Side-chain replacements in a minibinder for an EF-hand protein from Hexamita inflata

The surface covered by the binder was a broad, mostly helical face of an EF-hand protein from Hexamita inflata, rich in aromatic and aliphatic side chains and bordered by loops and polar residues. The binder, 67 residues long, lay across it with two helices joined by a loop. Every structure and outcome described here came from computation, and none was measured.

Target sequence: MDRFRRIDQGGKNYIDANDLQVAFSTPASKYPIVGARMLLRLFADGSQMNFEQFVNMSKFIQQVLIAFKRHSPQGMQIAQFRAAIQELGIFIEEQTSISMYQLALDMNNNHFGLLEFQFVVVFLRLGEQLFNSWTGDGDGLLHIGYERMLCLLMWFM

Starting binder sequence: MSSSSERLRAAFFRFMELFFKFLLALIKATGGNPFDFSSPEVREALDVFLRDLARSFREFQREARRQ

Structure prediction before any mutation:
Amino acid sequence: MDRFRRIDQGGKNYIDANDLQVAFSTPASKYPIVGARMLLRLFADGSQMNFEQFVNMSKFIQQVLIAFKRHSPQGMQIAQFRAAIQELGIFIEEQTSISMYQLALDMNNNHFGLLEFQFVVVFLRLGEQLFNSWTGDGDGLLHIGYERMLCLLMWFM
Amino acid sequence: MSSSSERLRAAFFRFMELFFKFLLALIKATGGNPFDFSSPEVREALDVFLRDLARSFREFQREARRQ
Repeated sequence: MDRFRRIDQGGKNYIDANDLQVAFSTPASKYPIVGARMLLRLFADGSQMNFEQFVNMSKFIQQVLIAFKRHSPQGMQIAQFRAAIQELGIFIEEQTSISMYQLALDMNNNHFGLLEFQFVVVFLRLGEQLFNSWTGDGDGLLHIGYERMLCLLMWFM
Repeated sequence: MSSSSERLRAAFFRFMELFFKFLLALIKATGGNPFDFSSPEVREALDVFLRDLARSFREFQREARRQ
């Protein structure tokens, strides 16, 4: 409860994207607002996170931290990244995982720390959620049109 | 070799990889701020992304129709 209240700037009784951005930023590294929006998409209804949703997000973030620390005693390289996401139950093609790791590494001047790992993991979890939603219940519905691609693009715009 | 479901998931995540590249390009171009489409760097990234994305999305659609 006290962490929820500290993160909830202005005592709104909900957490928004700016609150999350501040909470995950460090003096050396500003967490991207897009990353905060992805967390709200995963755990909240719309743009506002209540206490129960915050508890669920916090459990997930703790799992991410544990996996990162277990696999990065001297920094996280590609093999450790791949092992860490598999520990978190994320199974994607090897080349896709390599590409996403390298993209995040290049963006941050060859640094791949906890915040980069968290950003990639949050994106992958969102991807899993979108895949399940778009392919319907148990692969039953297969009418996927460009409308869904446009909605995804507008969601980030 | 792979099941139809595994191929569909793989095609989806190849599409999501391109989307990830786009998001990172936007973050770099905007300094982590909300989208600013007046920037030539953002517009160029969007143009490149839309061409590649449509192709990758069509591959995902083809796999979905094979299910």

A script chose the replacements. Each variant was built on the best design up to that point, called the reference, and was compared with it.

The first variant carried F57E, in the second helix. The binder's Phe57 had rested against the target's Trp134, Ile144, Gly145, Tyr146 and Met149. The replacement was predicted to be harmless, though no improvement, so the starting design remained the reference. Glu57 found no lasting partner, and the binder's Phe49, Phe60 and Gln61 also lost contacts. These losses did not explain the level outcome, a reminder that a residue can touch much of the target without being essential in a given model.

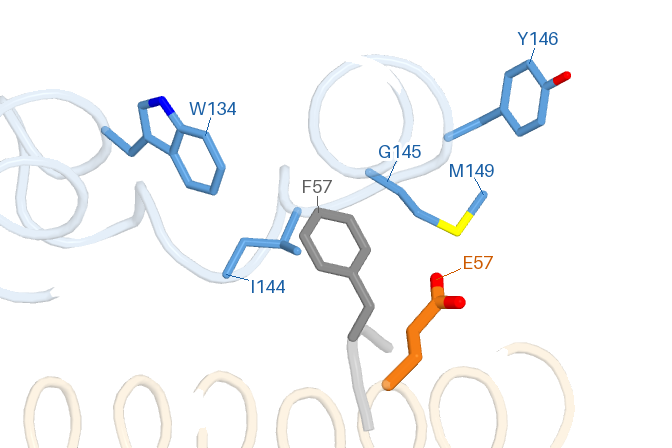
F57E beside the target's Trp134, Ile144, Gly145, Tyr146 and Met149, with the old side chain in gray, the new one in orange and target residues in blue. Each close-up shows one of several predicted models, with close polar atoms joined by dashes; some don't hold up in repeat predictions, and the text doesn't count them.

In the first helix, E17I replaced a glutamate that lay against the target's Thr96 and Ser99 and formed a hydrogen bond with the serine. Computed binding went down, and the variant was dropped. Ile17 touched only Thr96. Isoleucine cannot form a side-chain hydrogen bond, and its short, branched shape probably reached too little of the target to make up for that.

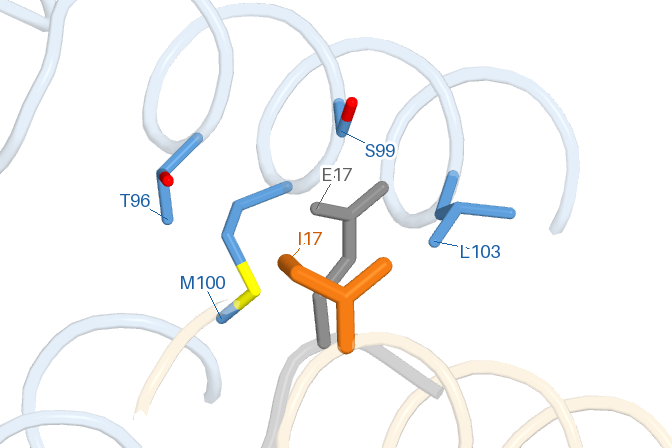
E17I with the target's Thr96, Ser99, Met100 and Leu103.

Farther along that helix, L23W put tryptophan in place of a leucine nestled among the target's Val34, Phe123 and Phe156. The modelled interaction became much weaker, and the reference stayed as it was. The binder could no longer be placed reliably, so no new contacts could be read. A plausible inference was that the large, rigid indole did not fit a space suited to leucine.

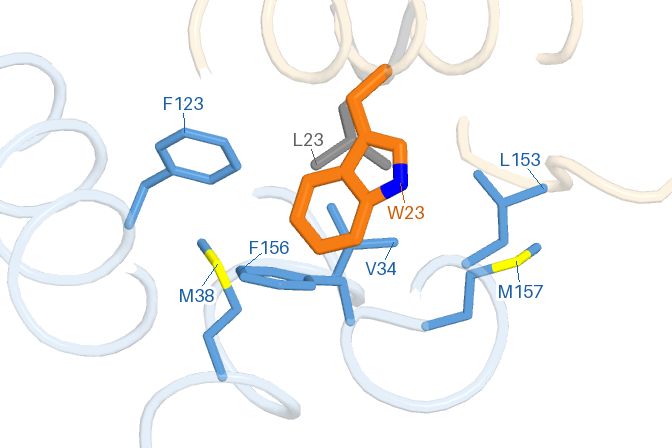
L23W among the target's Val34, Met38, Phe123, Leu153, Phe156 and Met157.

P34E changed the binder's connecting loop, where Pro34 had only grazed the target's Arg37. Computed binding went up, and this variant became the reference. Glu34 formed a salt bridge with Arg37, while the backbone of the binder's Gly32 gained hydrogen bonds to the target's Gln21 and to the backbone of its Ile33. The binder's Phe57 and Phe60 lost some contact. Pairing opposite charges probably helped, and removing proline's ring may also have let the loop settle against the target.

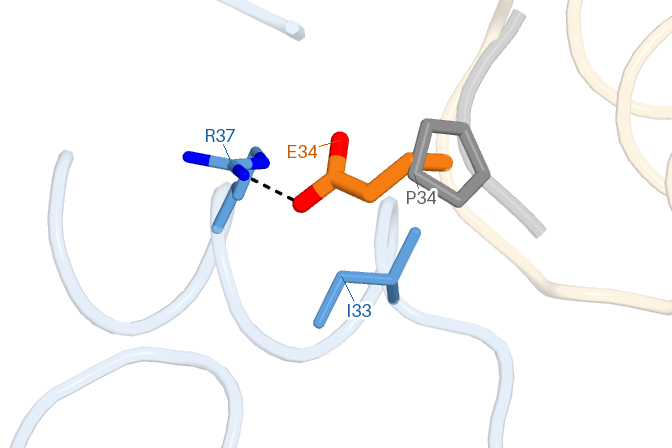
P34E near the target's Ile33 and Arg37.

The next variant combined L8M and F22A, both in the first helix. Leu8 had touched the target's Phe131 and Leu141, and Phe22 had touched its Leu153. The modelled interaction was about as strong as before, and neither replacement was kept. Met8 retained only Phe131, Ala22 had no regular contact, and the binder's Glu17 regained its touch on the target's Thr96. Both positions appeared tolerant, although opposing effects could have cancelled.

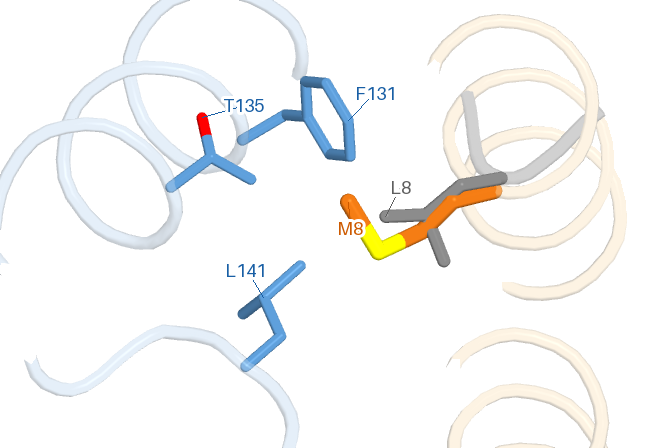
L8M with the target's Phe131, Thr135 and Leu141.

M16E and K21R were also tried together in the first helix, where Met16 lay against the target's Phe123 and Lys21 against its Leu103. The pair was predicted to be harmful and was discarded. Glu16 and Arg21 kept those same partners, so the contacts alone did not account for the decline. Placing a carboxylate in greasy surroundings seemed a likelier cost than trading one positive side chain for another, but neither replacement was tested alone.

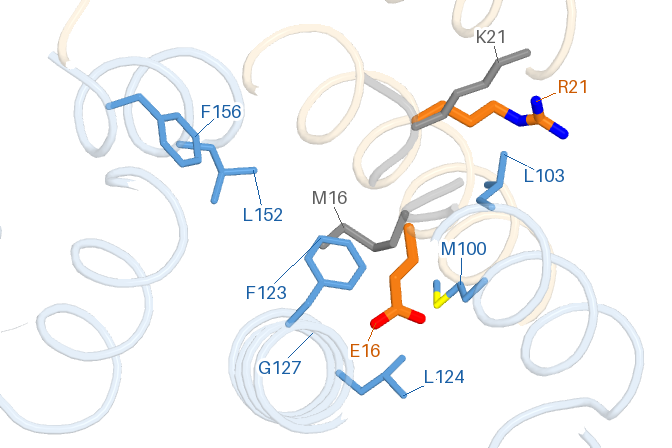
M16E and K21R with the target's Met100, Leu103, Phe123, Leu124, Gly127, Leu152 and Phe156.

L23R returned to the leucine that sat among the target's Val34, Phe123 and Phe156. The modelled interaction got weaker, so Leu23 stayed. Arg23 kept Val34, lost the aromatic partners and brought its positive charge close to the target's Arg37. The binder's Gly32 lost its backbone hydrogen bonds, and its Asn33 lost a bond to the target's Lys30, while small gains in the second helix did not compensate. Together with the tryptophan result, this suggested a site that needed an uncharged side chain of moderate size.

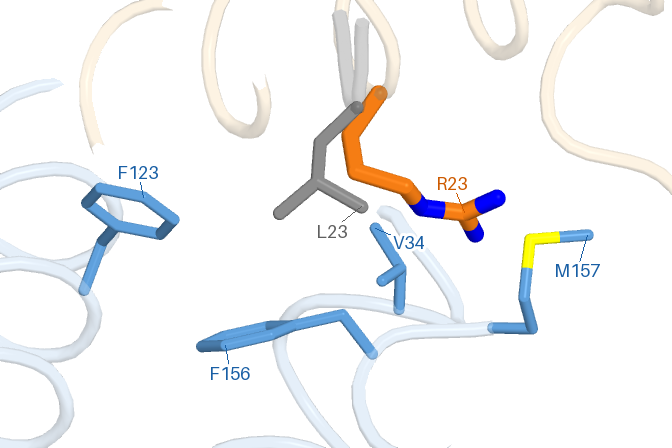
L23R among the target's Val34, Phe123, Phe156 and Met157.

Near the end of the second helix, Q61E gave a negative charge to a glutamine that had no consistent target partner in the reference. Computed binding held level, and the reference was retained. Glu61 brushed the target's Leu142, and the binder's Phe35 and Phe57 picked up contacts with the target's Phe156 and Gly145, respectively. The new carboxylate formed no salt bridge, which may be why it added nothing.

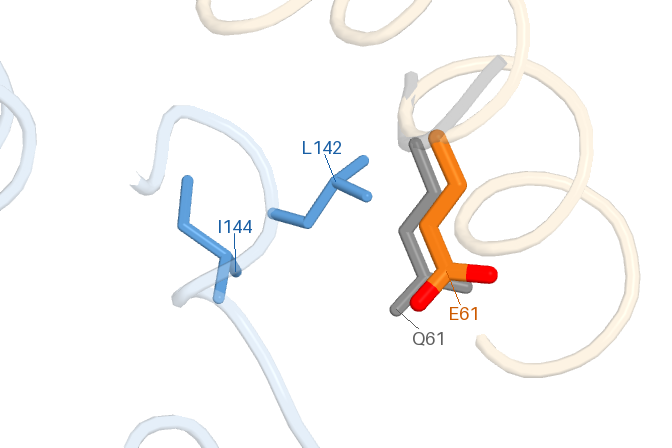
Q61E beside the target's Leu142 and Ile144.

F35Y added a hydroxyl to a loop phenylalanine that leaned on the target's Val34 and Met157. This was predicted to be harmless but brought no advantage, and it was not carried forward. Tyr35 touched the target's Ile33, Val34 and Phe156 and formed a hydrogen bond to the Phe156 backbone, while giving up Met157. A new hydrogen bond often just replaces one made with water, so the exchange may have been an even one.

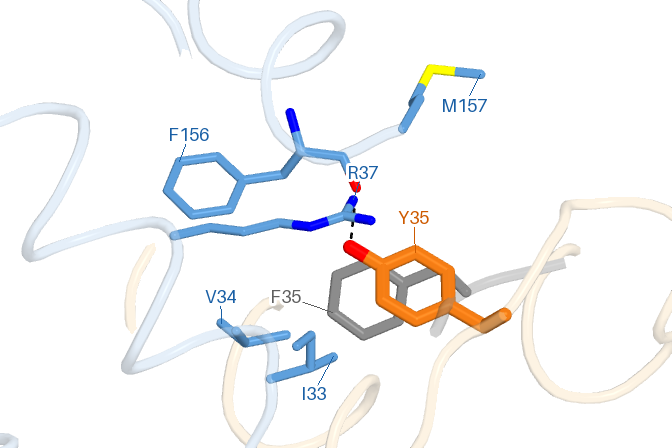
F35Y with the target's Ile33, Val34, Arg37, Phe156 and Met157.

E17M revisited the first-helix glutamate, which in this reference touched the target's Ser99 and was hydrogen-bonded to it. The modelled interaction got stronger, making this variant the reference, with Glu34 carried along. Met17 stretched across the target's Thr96, Ser99 and Met100. The binder's Phe15 and Met16 gained contact with the target's Leu153, and Phe22 with its Met157, while the binder's Phe19 and Leu23 each lost some packing. Since isoleucine had fared poorly here, greasiness alone was evidently not enough. Methionine's long, flexible chain probably covered enough surface to outweigh the lost hydrogen bond.

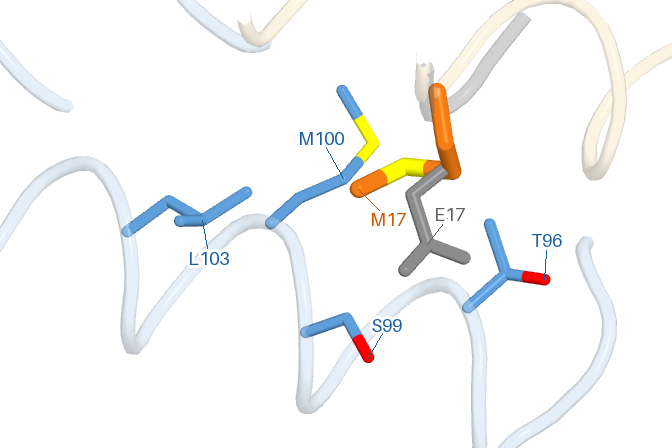
E17M with the target's Thr96, Ser99, Met100 and Leu103.

Another variant paired F12P in the first helix with G31L in the loop. Phe12 had lain over the target's Gly127, Leu130 and Phe131, whereas Gly31 had only skimmed its Lys30. Computed binding fell steeply, and both replacements were abandoned. The binder shifted on the target: Pro12 met Phe131, Gly140 and Leu141, and Leu31 still hardly reached Lys30. The binder's Arg9 lost its salt bridge to the target's Glu128, its hydrogen bond to the Phe91 backbone and its contact with Phe131. Proline both removed an aromatic ring and could have distorted the helix, although losing the loop's flexible glycine may have contributed.

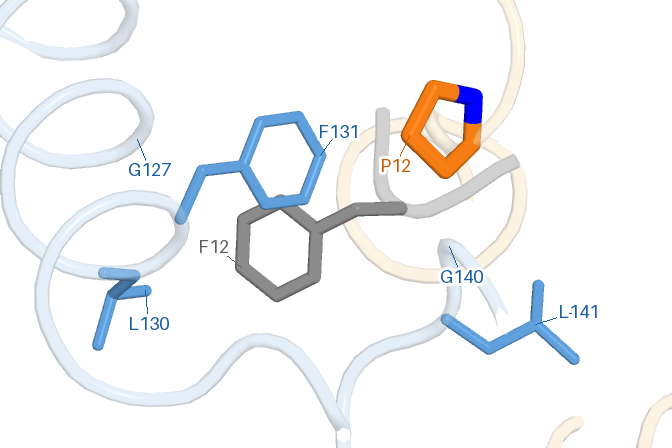
F12P with the target's Gly127, Leu130, Phe131, Gly140 and Leu141.

F12M then altered the same phenylalanine alone, again starting from its contacts with the target's Gly127, Leu130 and Phe131. It was predicted to be very harmful, and Phe12 was kept. Met12 still reached Leu130 and Phe131 but no longer covered Gly127, and contacts elsewhere were reshuffled, with the binder's Phe15 and Met16 leaving the target's Leu153. Methionine is both hydrophobic and comfortable in helices, so the ring itself seemed to matter. A glycine leaves a shallow hollow on a helix surface, which a flat ring can fill well.

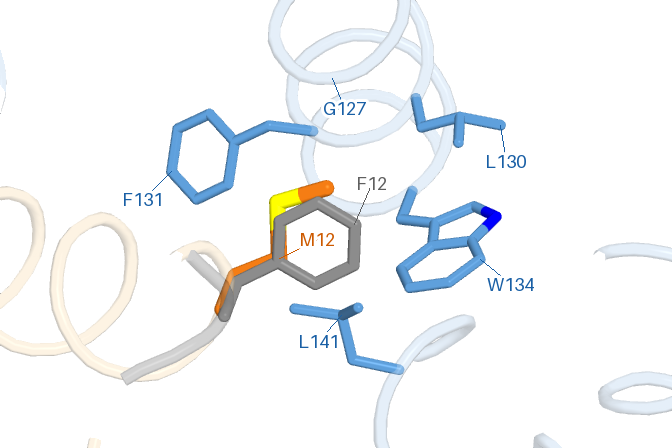
F12M with the target's Gly127, Leu130, Phe131, Trp134 and Leu141.

In the second helix, L53I exchanged a leucine for its isomer at a position touching the target's Tyr146 and Leu150. The modelled interaction weakened, leaving the reference unchanged. Ile53 touched the target's Met149 instead, and several contacts around its Leu153 changed hands. Isoleucine branches closer to the backbone and is less favorable in helices, so shape may have mattered even with size and polarity preserved.

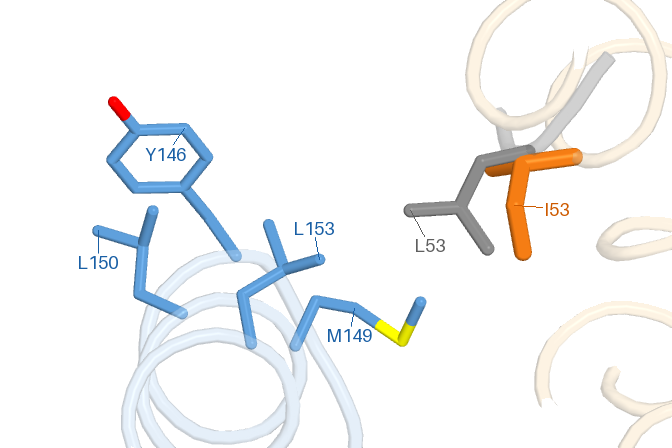
L53I with the target's Tyr146, Met149, Leu150 and Leu153.

L8A and L46F changed one leucine in each helix. Leu8 had touched the target's Phe131, and Leu46 its Met154. The combination was predicted to be helpful and became the reference, adding Ala8 and Phe46 to Met17 and Glu34. Ala8 still met Phe131, while Phe46 made only glancing contact with the target's Met154 and Met157. The binder's Phe49 gained Met154, and its Gln61 formed hydrogen bonds to the backbone of the target's Leu141 and Leu142, although the binder's Leu26 and Phe35 lost contacts. The benefit may have come from a small reseating of the helices, and it could not be assigned to either replacement.

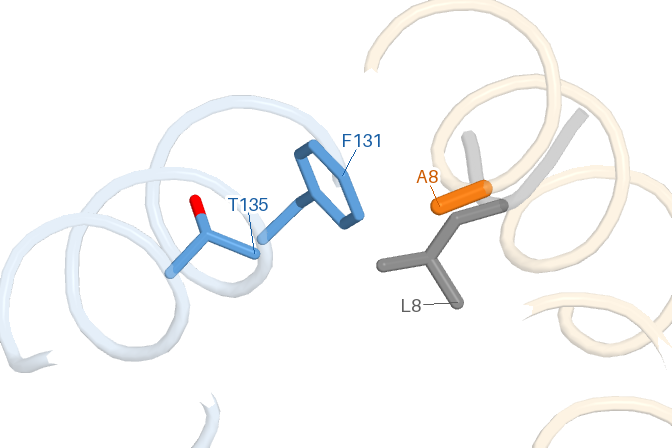
L8A beside the target's Phe131 and Thr135.

F37L shortened a loop residue that had no persistent contact with the target. Computed binding was essentially unchanged, and the variant was set aside. Leu37 likewise stayed clear of the target, which probably left it little means of affecting the interface.

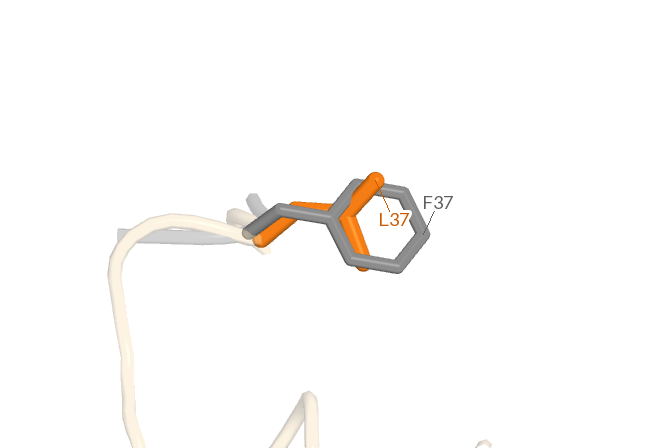
F37L, with no target residue close enough to be drawn.

F57E was tried again on the current reference, in which Phe57 lay against the target's Ile144, Tyr146 and Met149. This time computed binding went down, so the phenylalanine remained. Glu57 touched Gly145 and Tyr146 and formed a hydrogen bond to the Tyr146 backbone, but lost Ile144 and Met149. The binder's Phe15 and Met16 also drew away from the target's Leu153. Because the same replacement had been neutral in the starting design, the ring's value seemed to depend on how the rest of the binder was seated.

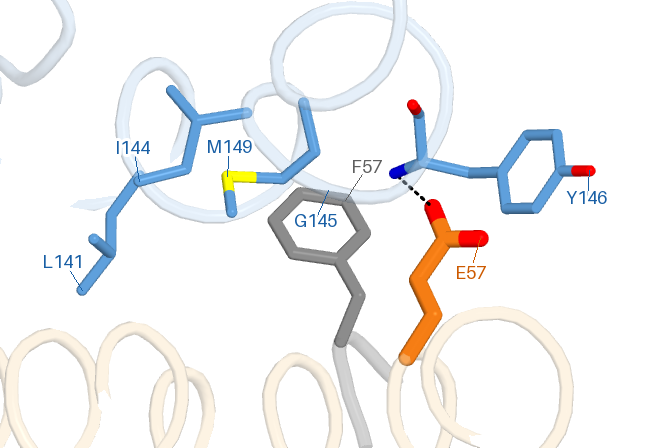
F57E with the target's Leu141, Ile144, Gly145, Tyr146 and Met149.

A further variant joined F20L to F57E. In the first helix, Phe20 had filled a pocket lined by the target's Met100, Leu103, Phe119, Val120 and Phe123, while Phe57 had the same partners as before. The modelled interaction was far weaker, and the variant was rejected. Leu20 kept Met100, Leu103 and Phe123 but fell short of Phe119 and Val120, and Glu57 only grazed the target's Ile144. The decline was larger than with F57E alone on this reference, suggesting that the underfilled pocket carried a cost of its own, at least in this pairing.

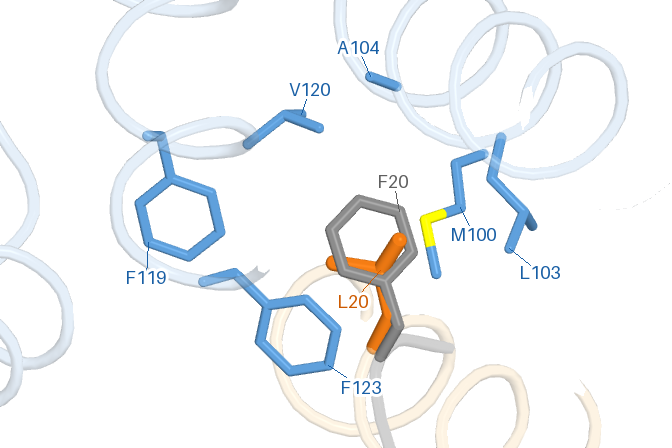
F20L with the target's Met100, Leu103, Ala104, Phe119, Val120 and Phe123.

The best design overall carried L8A, E17M, P34E and L46F. Its predicted binding was far stronger than that of the starting design, and its interface was modelled with confidence.

Final binder sequence: MSSSSERARAAFFRFMMLFFKFLLALIKATGGNEFDFSSPEVREAFDVFLRDLARSFREFQREARRQ

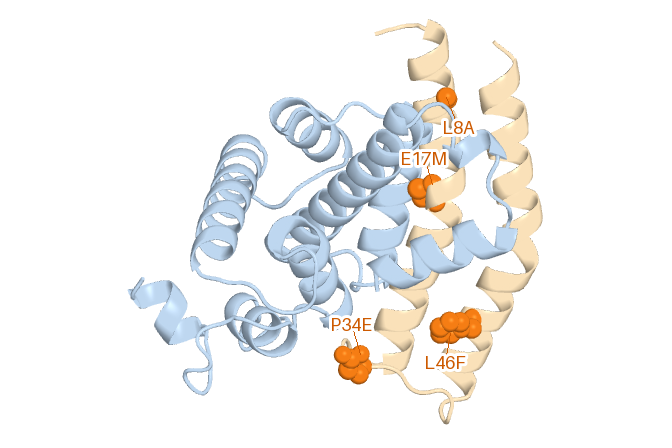
The whole final complex, with the target in pale blue, the binder in pale orange and the side chains that differ from the start as orange spheres.

The predictions favored a binder whose first helix filled the target's hydrophobic surface with closely matched shapes: a phenylalanine at position 12 over the target's Gly127, Leu130 and Phe131, another at position 20 reaching its Phe119 and Val120, and a leucine at position 23 beside its Phe123. They also favored a long, flexible methionine at position 17 across the target's Thr96, Ser99 and Met100, and a loop glutamate at position 34 facing its Arg37. In the second helix, Leu53 and, in the later reference, Phe57 were preferred near the target's Tyr146. Ala8 and Phe46 were supported only as a pair. The binder's Phe13 and Phe19, and the salt bridges from its Arg9 and Arg14 to the target's Glu128 and Glu93, were also part of the final interface, but those residues were never varied.

Binder positions 35, 37 and 61 accepted conservative replacements without predicted gain. The models argued against giving up the rings at positions 12 and 20, placing a bulky or positive side chain at 23, using isoleucine at 17 or 53 and, less certainly, putting a negative charge at 16.